Designing a minibinder for a mycobacterial ANTAR domain-containing protein

An exposed phenylalanine juts from a helix of the target, an ANTAR domain-containing protein from Mycobacteriaceae. It belongs to a nonpolar patch bordered by charged side chains, a histidine and a short glycine-rich loop. All structures and binding effects described here are model predictions, and experiments might show something different.

The target sequence is: MTTPSRREDPSSRRMIDLATGMLMGLRGCSERDAFDDLVKAVHETGIGPAALATALVHLVGGERDGVPHQTEAALVWGHLLPARVASAAVAE

The starting binder, 90 residues long, is: SVTVEDESGRVTIAPDPDRPRGLILRLPEGNTIKLDRVERTVVINDRETISTKNFSEDDIYFLIVLIRHRFITPELVELVEDALYDAIFN

Predicted starting complex, target first:
């Protein structure tokens, strides 16, 4: 089985794992608690977790090219970010 | 119905008899996860409901990570992942 339909795109896995690791650092919490924060964000926004994780990763990295859901990610997690990065997210 | 097991635990994945395209995952220590593909929900231990209306196939990994963090060991999760993908797509 070599088709991508059997498993998610590897970048989707990477984004969920990166987002979890970023939340660990931003909140100073365990990996489990960071992942539960992502679960809570999925509850609050209704956005799919891979898409929401990707938006967070871009937000933290200071990326300003309109990826989907950047506004929602900023609303959920913007208060955790350094002011320089948070300003970039709000400029959207 | 599929059972995957190692020394750390056992997971059973079966069709939900009340939901034609539904699945019940039975996890160690009596934990359950119920997938309802008609109503687009995941229900954990009959208490926590997550809407999956906006999930894509890429978001199955989110369920796998949830199971890993809350219910089973990392080693068992790879077997569970394969079994869950097969159950969803077959």
């Amino acid at each position: 089985m070599t088709t991508p339909s059997r498993r998610e795109d590897p970048s989707s896995r990477r984004m969920i794992d990166l987002a979890t690791g970023m939340l660990m650092g931003l909140r100073g919490c365990s990996e489990r608690d960071a992942f539960d924060d992502l679960v809570k964000a999925v509850h609050e926004t209704g956005i799919g977790p891979a898409a929401l994780a990707t938006a967070l990763v871009h937000l933290v990295g200071g990326e300003r090219d309109g990826v989907p859901h950047q506004t929602e990610a900023a609303l959920v997690w913007g208060h955790l970010l350094p002011a320089r990065v948070a300003s970039a997210a709000v400029a959207e | 119905s599929v059972t995957v097991e190692d020394e750390s635990g056992r997971v059973t994945i079966a069709p939900d008899p009340d939901r034609p395209r539904g699945l019940i995952l039975r996890l160690p220590e009596g934990n359950t996860i119920k997938l309802d593909r008609v109503e687009r929900t995941v229900v954990i231990n009959d208490r926590e409901t997550i809407s999956t209306k906006n999930f894509s196939e890429d978001d199955i990994y989110f369920l796998i990570v949830l199971i890993r963090h809350r219910f089973i060991t990392p080693e068992l999760v790879e077997l569970v992942e394969d079994a869950l993908y097969d159950a969803i797509f077959n």

The binder lays its first helix across the patch, with its F62 among target F35, L38, V39, V42 and P49. Its sixth strand runs past target H43, and its second helix approaches the target's N-terminal region. Each design is made from the reference, the best binder so far, and compared with it. Replacements are always in the binder and carry forward only when a design becomes the reference.

What happens with F55M, which replaces a loop phenylalanine resting against target V42, G48 and P49? The modelled interaction gets much weaker, and the binder cannot be placed reliably. A flexible methionine probably fits this surface less well than the rigid ring.

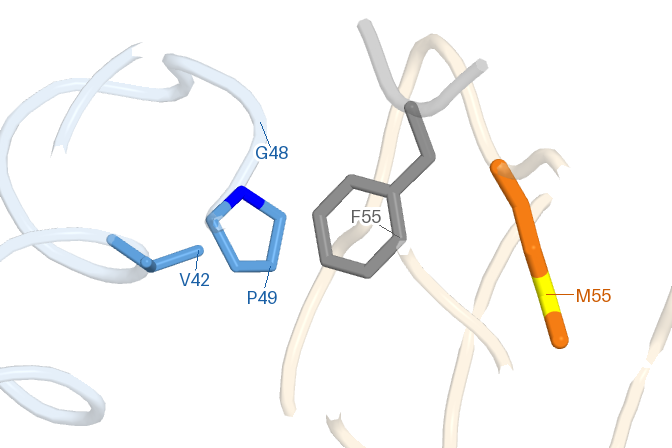
F55M, with the old side chain in gray, the new one in orange and target V42, G48 and P49 in blue. The close-ups each come from a single predicted structure, whose polar contacts are dashed; the text goes by what most predictions agree on, which may be fewer bonds.

How does I50W+I60A+D82N fare, given that strand residue I50 leans on target H43, first-helix I60 has no lasting contact and second-helix D82 only grazes target R6? The modelled interface deteriorates sharply, leaving no dependable arrangement. Tryptophan may be too bulky beside H43, or alanine may loosen the binder's fold, but their effects cannot be separated.

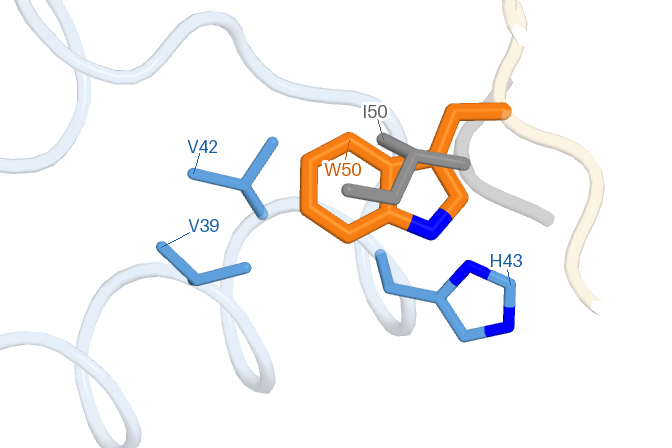
I50W beside target V39, V42 and H43.

What does A14G do in the second strand, where alanine makes no sustained contact with the target? The modelled interaction gets stronger, and this design becomes the reference. Glycine stays clear of the target too, so the contacts do not explain the gain.

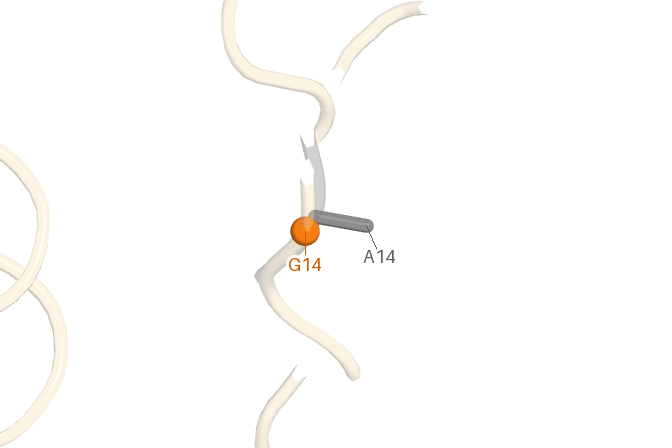
A14G, with no target residue near enough to draw.

With G14 in place, what comes of F55M, again removing the ring from target V42, G48 and P49? Once more the modelled interaction gets far weaker. Methionine keeps no regular contact with the target, which suggests that the ring's packing is lost with nothing to compensate.

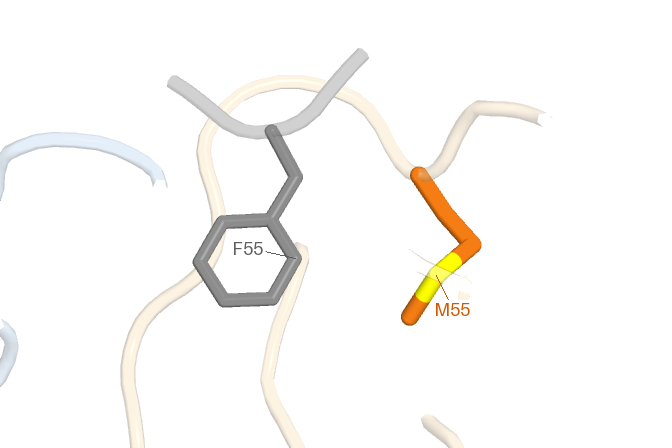
F55M, with the old binder overlaid on the new pose.

What about K53T+F55M, which gives up that same ring and also a loop lysine that stands clear of the target? The modelled interface deteriorates greatly. Neither new side chain engages the target. Binder D58 gains contact with target A50, but binder N54 and D59 lose their hydrogen bonds to the backbone of target G46 and A50. F55M alone could account for a loss this large.

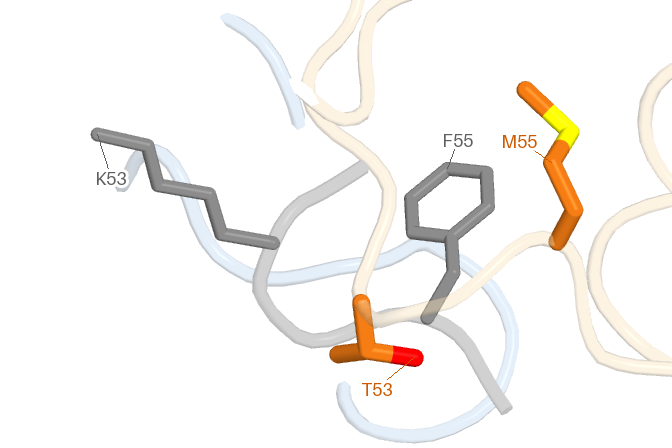
K53T+F55M, with the old binder overlaid on the new pose.

What follows from T52L+F55V+F62E, where loop residue T52 has no target partner, F55 covers target V42, G48 and P49, and F62 fills the nonpolar patch? The modelled interaction gets much weaker, and no trustworthy pose emerges. Removing both rings while bringing a charge to the patch may cost too much, though no single replacement can be blamed.

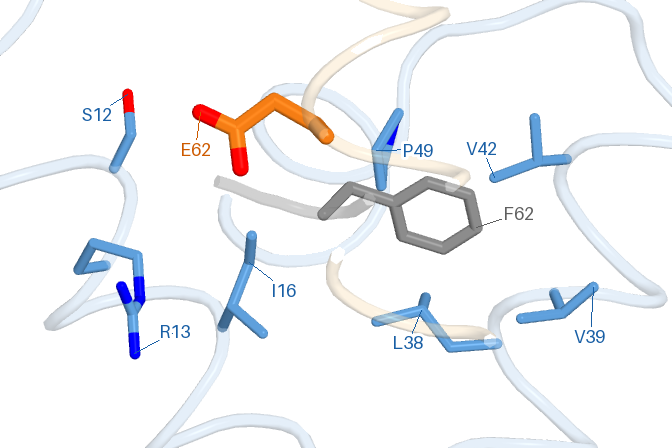
F62E among target S12, R13, I16, L38, V39, V42 and P49.

Binder E48 hydrogen bonds from the sixth strand to target H43, while first-helix D59 lies against target G48 and P49 and hydrogen bonds to the A50 backbone, so what does E48Q+D59W do? It makes the modelled interface deteriorate severely, and the binder's position becomes uncertain. A small aspartate suits the exposed backbone at the start of a target helix, and tryptophan probably cannot take that role, although E48Q may also contribute.

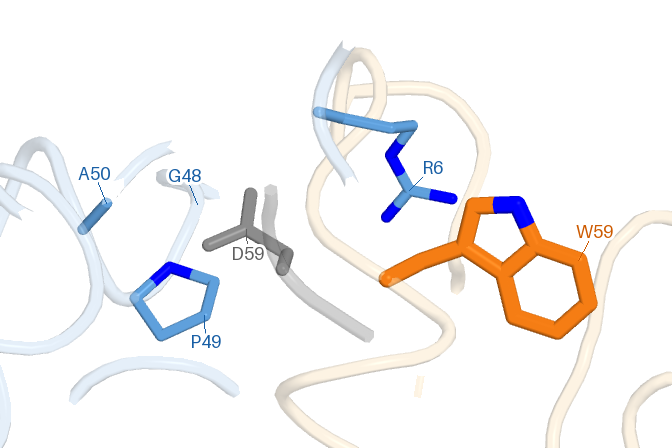
D59W near target R6, G48, P49 and A50.

How does V65S+D82W+F89Y turn out, when first-helix V65 touches target F35, D82 now forms a salt bridge with target R7, and second-helix F89 lies against target R6? The modelled interaction gets far weaker. The binder shifts, keeping S65 on target F35 while W82 and Y89 disengage. New hydrogen bonds from binder H69 and R70 apparently fail to offset this and the bonds lost by binder N54 and D58.

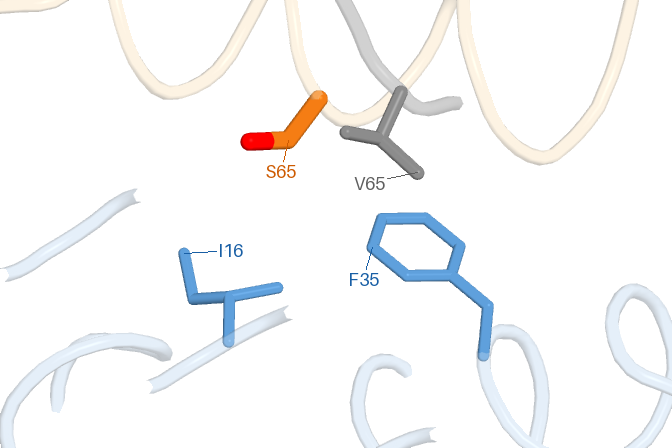
V65S beside target I16 and F35.

What is the effect of I50Y+V65M, which enlarges the side chains meeting target H43 and F35, respectively? The modelled interface deteriorates markedly. Both contacts persist, and Y50 also reaches target V39, so the contacts offer no clear explanation. Crowding is one possibility.

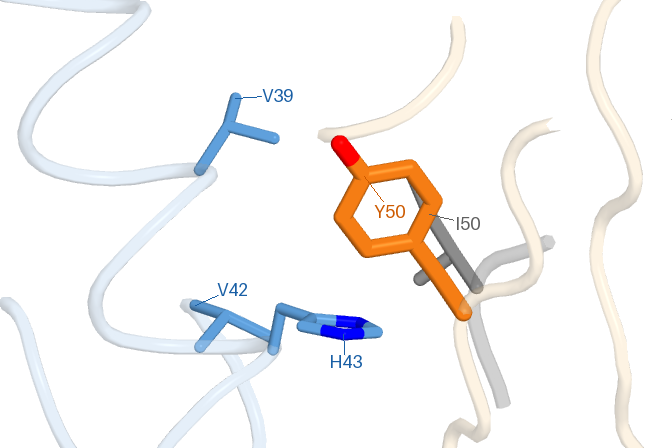
I50Y beside target V39, V42 and H43.

And V65I alone, which adds a carbon to the side chain against target F35? The modelled interaction gets much weaker. Isoleucine touches both target I16 and F35, but binder R68 loses its salt bridge to target E31, and binder H69 leaves target R32. The extra bulk may keep this end of the helix from settling.

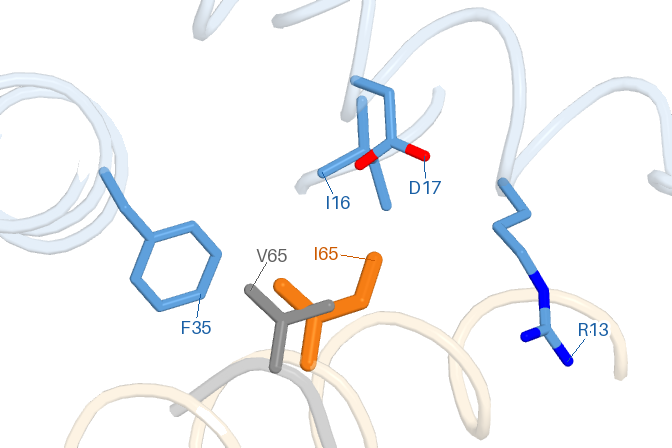
V65I among target R13, I16, D17 and F35.

What does K53T do by itself, at a loop position with no regular target partner? The modelled interface deteriorates greatly. Threonine finds no partner either. Binder V65 and R68 gain contacts with target I16 and D17, while binder Y61 loses its hold on those residues and binder D58 loses packing against target S12. The effect seems indirect, perhaps through the loop's shape.

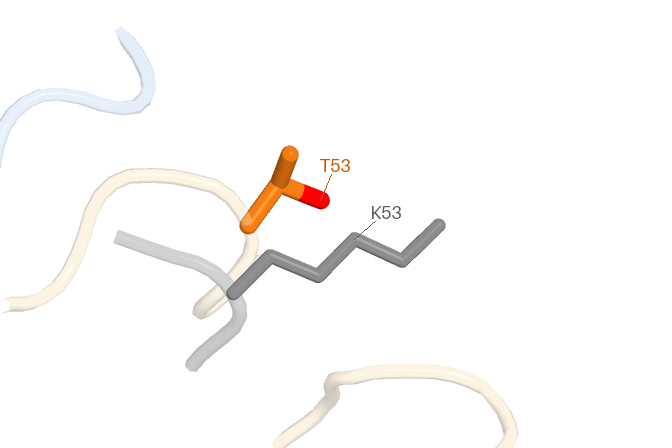
K53T, with no target residue near enough to draw.

Where does E48L+Y61I lead, given that E48 hydrogen bonds to target H43 and first-helix Y61 lies along target R13, I16 and D17, hydrogen bonding to the last? The modelled interaction gets far weaker. In a shifted pose, L48 rests on target H43 and I61 merely brushes target E8. Neither new side chain can form hydrogen bonds, which is a likely part of the cost.

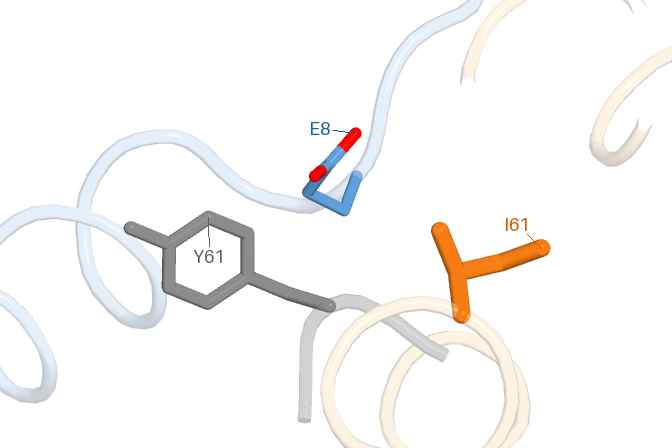
Y61I near target E8, with the old binder overlaid on the new pose.

What if E48G+F55L+F62Q alters the hydrogen bond partner of target H43, the ring over target V42, G48 and P49, and the ring in the nonpolar patch? The modelled interface deteriorates. The binder adopts a different pose, with G48 off the target, L55 at target G46 and Q62 at target P49. The reduced nonpolar packing plausibly explains the loss.

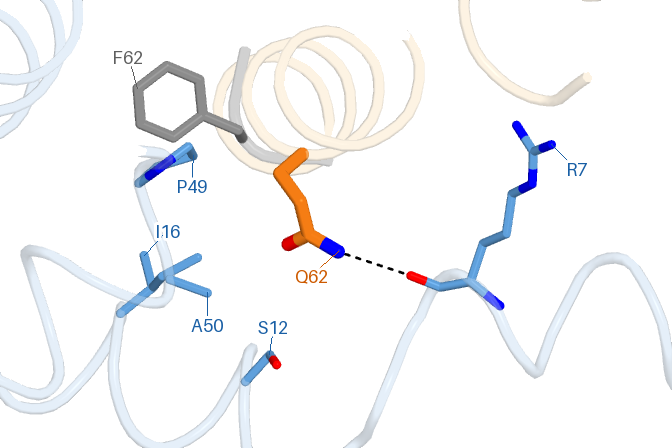
F62Q near target R7, S12, I16, P49 and A50, with the old binder overlaid on the new pose.

How does T32K+F62E compare, changing a fourth-strand threonine away from the interface along with the ring in the nonpolar patch? The modelled interaction is about as strong as before, and the reference stays. The binder shifts, its E62 forming a salt bridge with target R13 and touching I16, while its L63 reaches target V39. The charge seems tolerable when it finds a partner at the patch's edge.

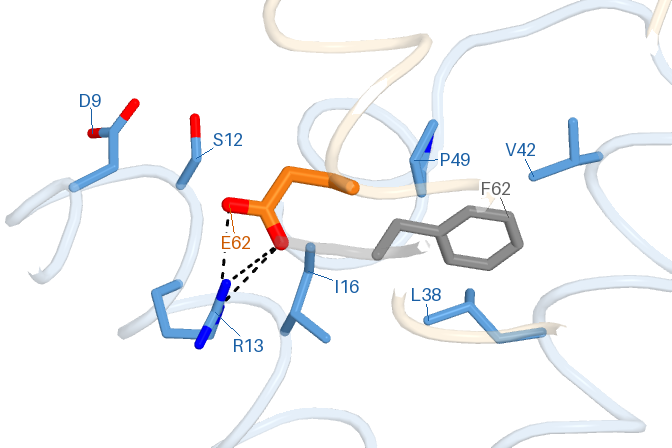
F62E among target D9, S12, R13, I16, L38, V42 and P49.

What results from R70D+Y85D+F89E, where first-helix R70 pairs with target D36, second-helix Y85 lies on target R6 and R7 and hydrogen bonds to the R6 backbone, and F89 also touches R6? The modelled interface deteriorates sharply. The pose shifts and D85 forms a salt bridge with target R6, but D70 and E89 have no lasting partners. Repulsion from target D36 and lost aromatic packing are both plausible causes.

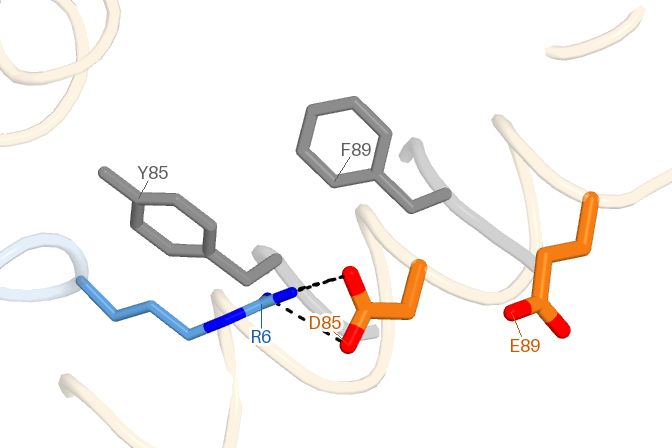
Y85D+F89E near target R6, with the old binder overlaid on the new pose.

What happens under I50L+F55V+R68Y, with I50 leaning on target H43, F55 covering target V42, G48 and P49, and first-helix R68 paired with target E31? The modelled interaction gets much stronger, and this design becomes the reference. L50 touches target V42 and H43, V55 sits on target G48, and Y68 has no stable partner. The binder shifts: its N54 and D58 lose hydrogen bonds, its D59 gains one to the target A51 backbone, and its F62 reaches target E8. A compact valine may let the helix settle differently, but the credit belongs to the set.

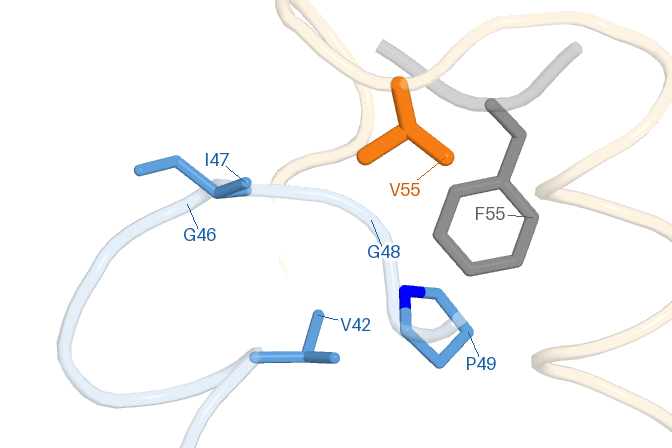
F55V beside target V42, G46, I47, G48 and P49.

How does K53T behave in this reference, where the lysine still stands clear of the target? The modelled interaction gets weaker. Threonine stays clear too, but binder D59 loses its hydrogen bond to target A51, again suggesting that the loop helps position the neighbouring helix.

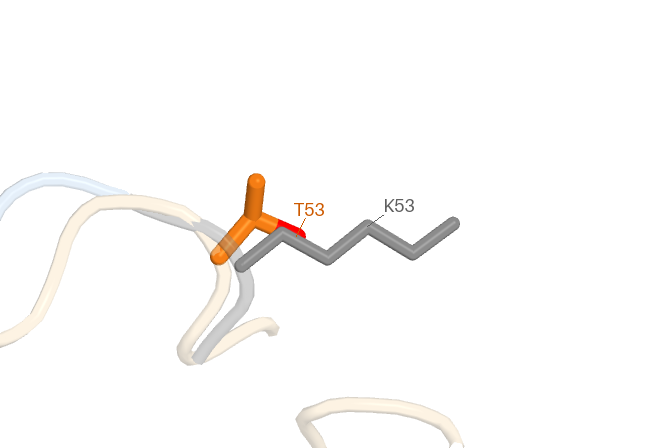
K53T, with no target residue within drawing range.

What does L50I+Y68L bring, given that L50 touches target V42 and H43 and Y68 has no stable partner? The modelled interface improves, making this design the reference. I50 keeps the same partners, L68 remains off the target, and binder L63 gains contact with target V39. Better seating of the helix is a possible reason, though neither replacement is tested alone.

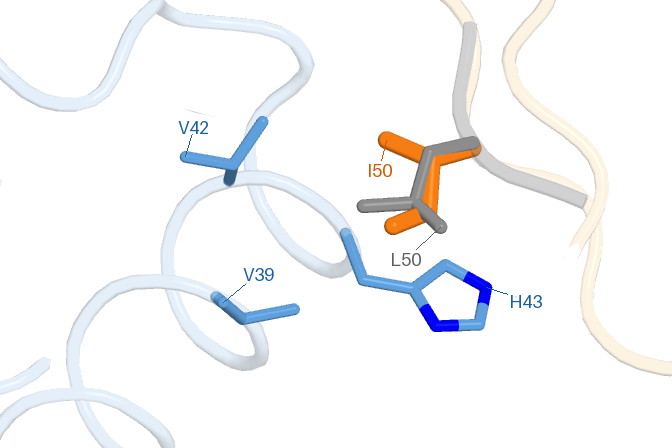
L50I beside target V39, V42 and H43.

The best design overall carries A14G+F55V+R68L, with position 50 back at isoleucine. Its modelled interaction is far stronger than that of the starting binder, and its interface is predicted with confidence.

Its sequence is: SVTVEDESGRVTIGPDPDRPRGLILRLPEGNTIKLDRVERTVVINDRETISTKNVSEDDIYFLIVLILHRFITPELVELVEDALYDAIFN

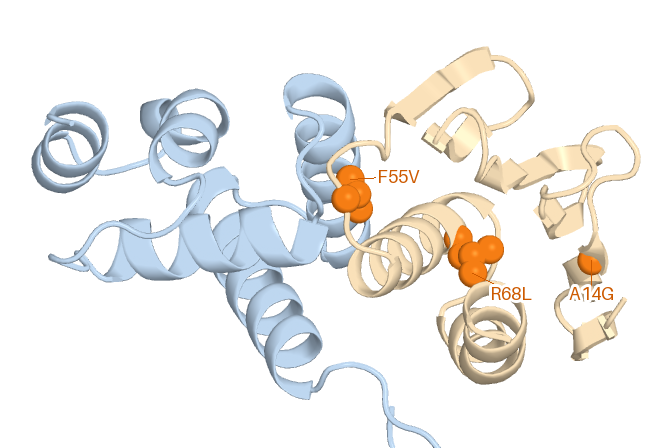
The whole final complex, with the target in pale blue, the binder in pale orange and side chains that differ from the start as orange spheres.

What, then, does this target want from a binder? The predictions favor a helix with a nonpolar face: binder L63, L66 and I67 cover target F35, L38, V39, V42 and P49, while binder F62 ends up against target E8, S12, R13 and I16. They also favor a small hydrogen bond acceptor, binder D59, at the backbone of target A50 and A51. Alongside it, isoleucine or leucine at binder position 50 meets target V42 and H43, and in the shifted pose valine at 55 suffices for target G48. Around the rim, binder R70, E81 and D82 pair with target D36, R13 and R6, and binder Y61 and Y85 offer rings and hydrogen bonds to the target's N-terminal loop.

The clearest things to avoid in the binder, according to the predictions, are methionine at 55, isoleucine at 65 and threonine at 53, each unfavorable alone. Large aromatics at 50 or 59, replacements of E48, and acids at 70, 85 and 89 also look unfavorable, though they appear only in combinations. Binder positions 14 and 53 matter without touching the target, and there the predictions favor glycine and lysine.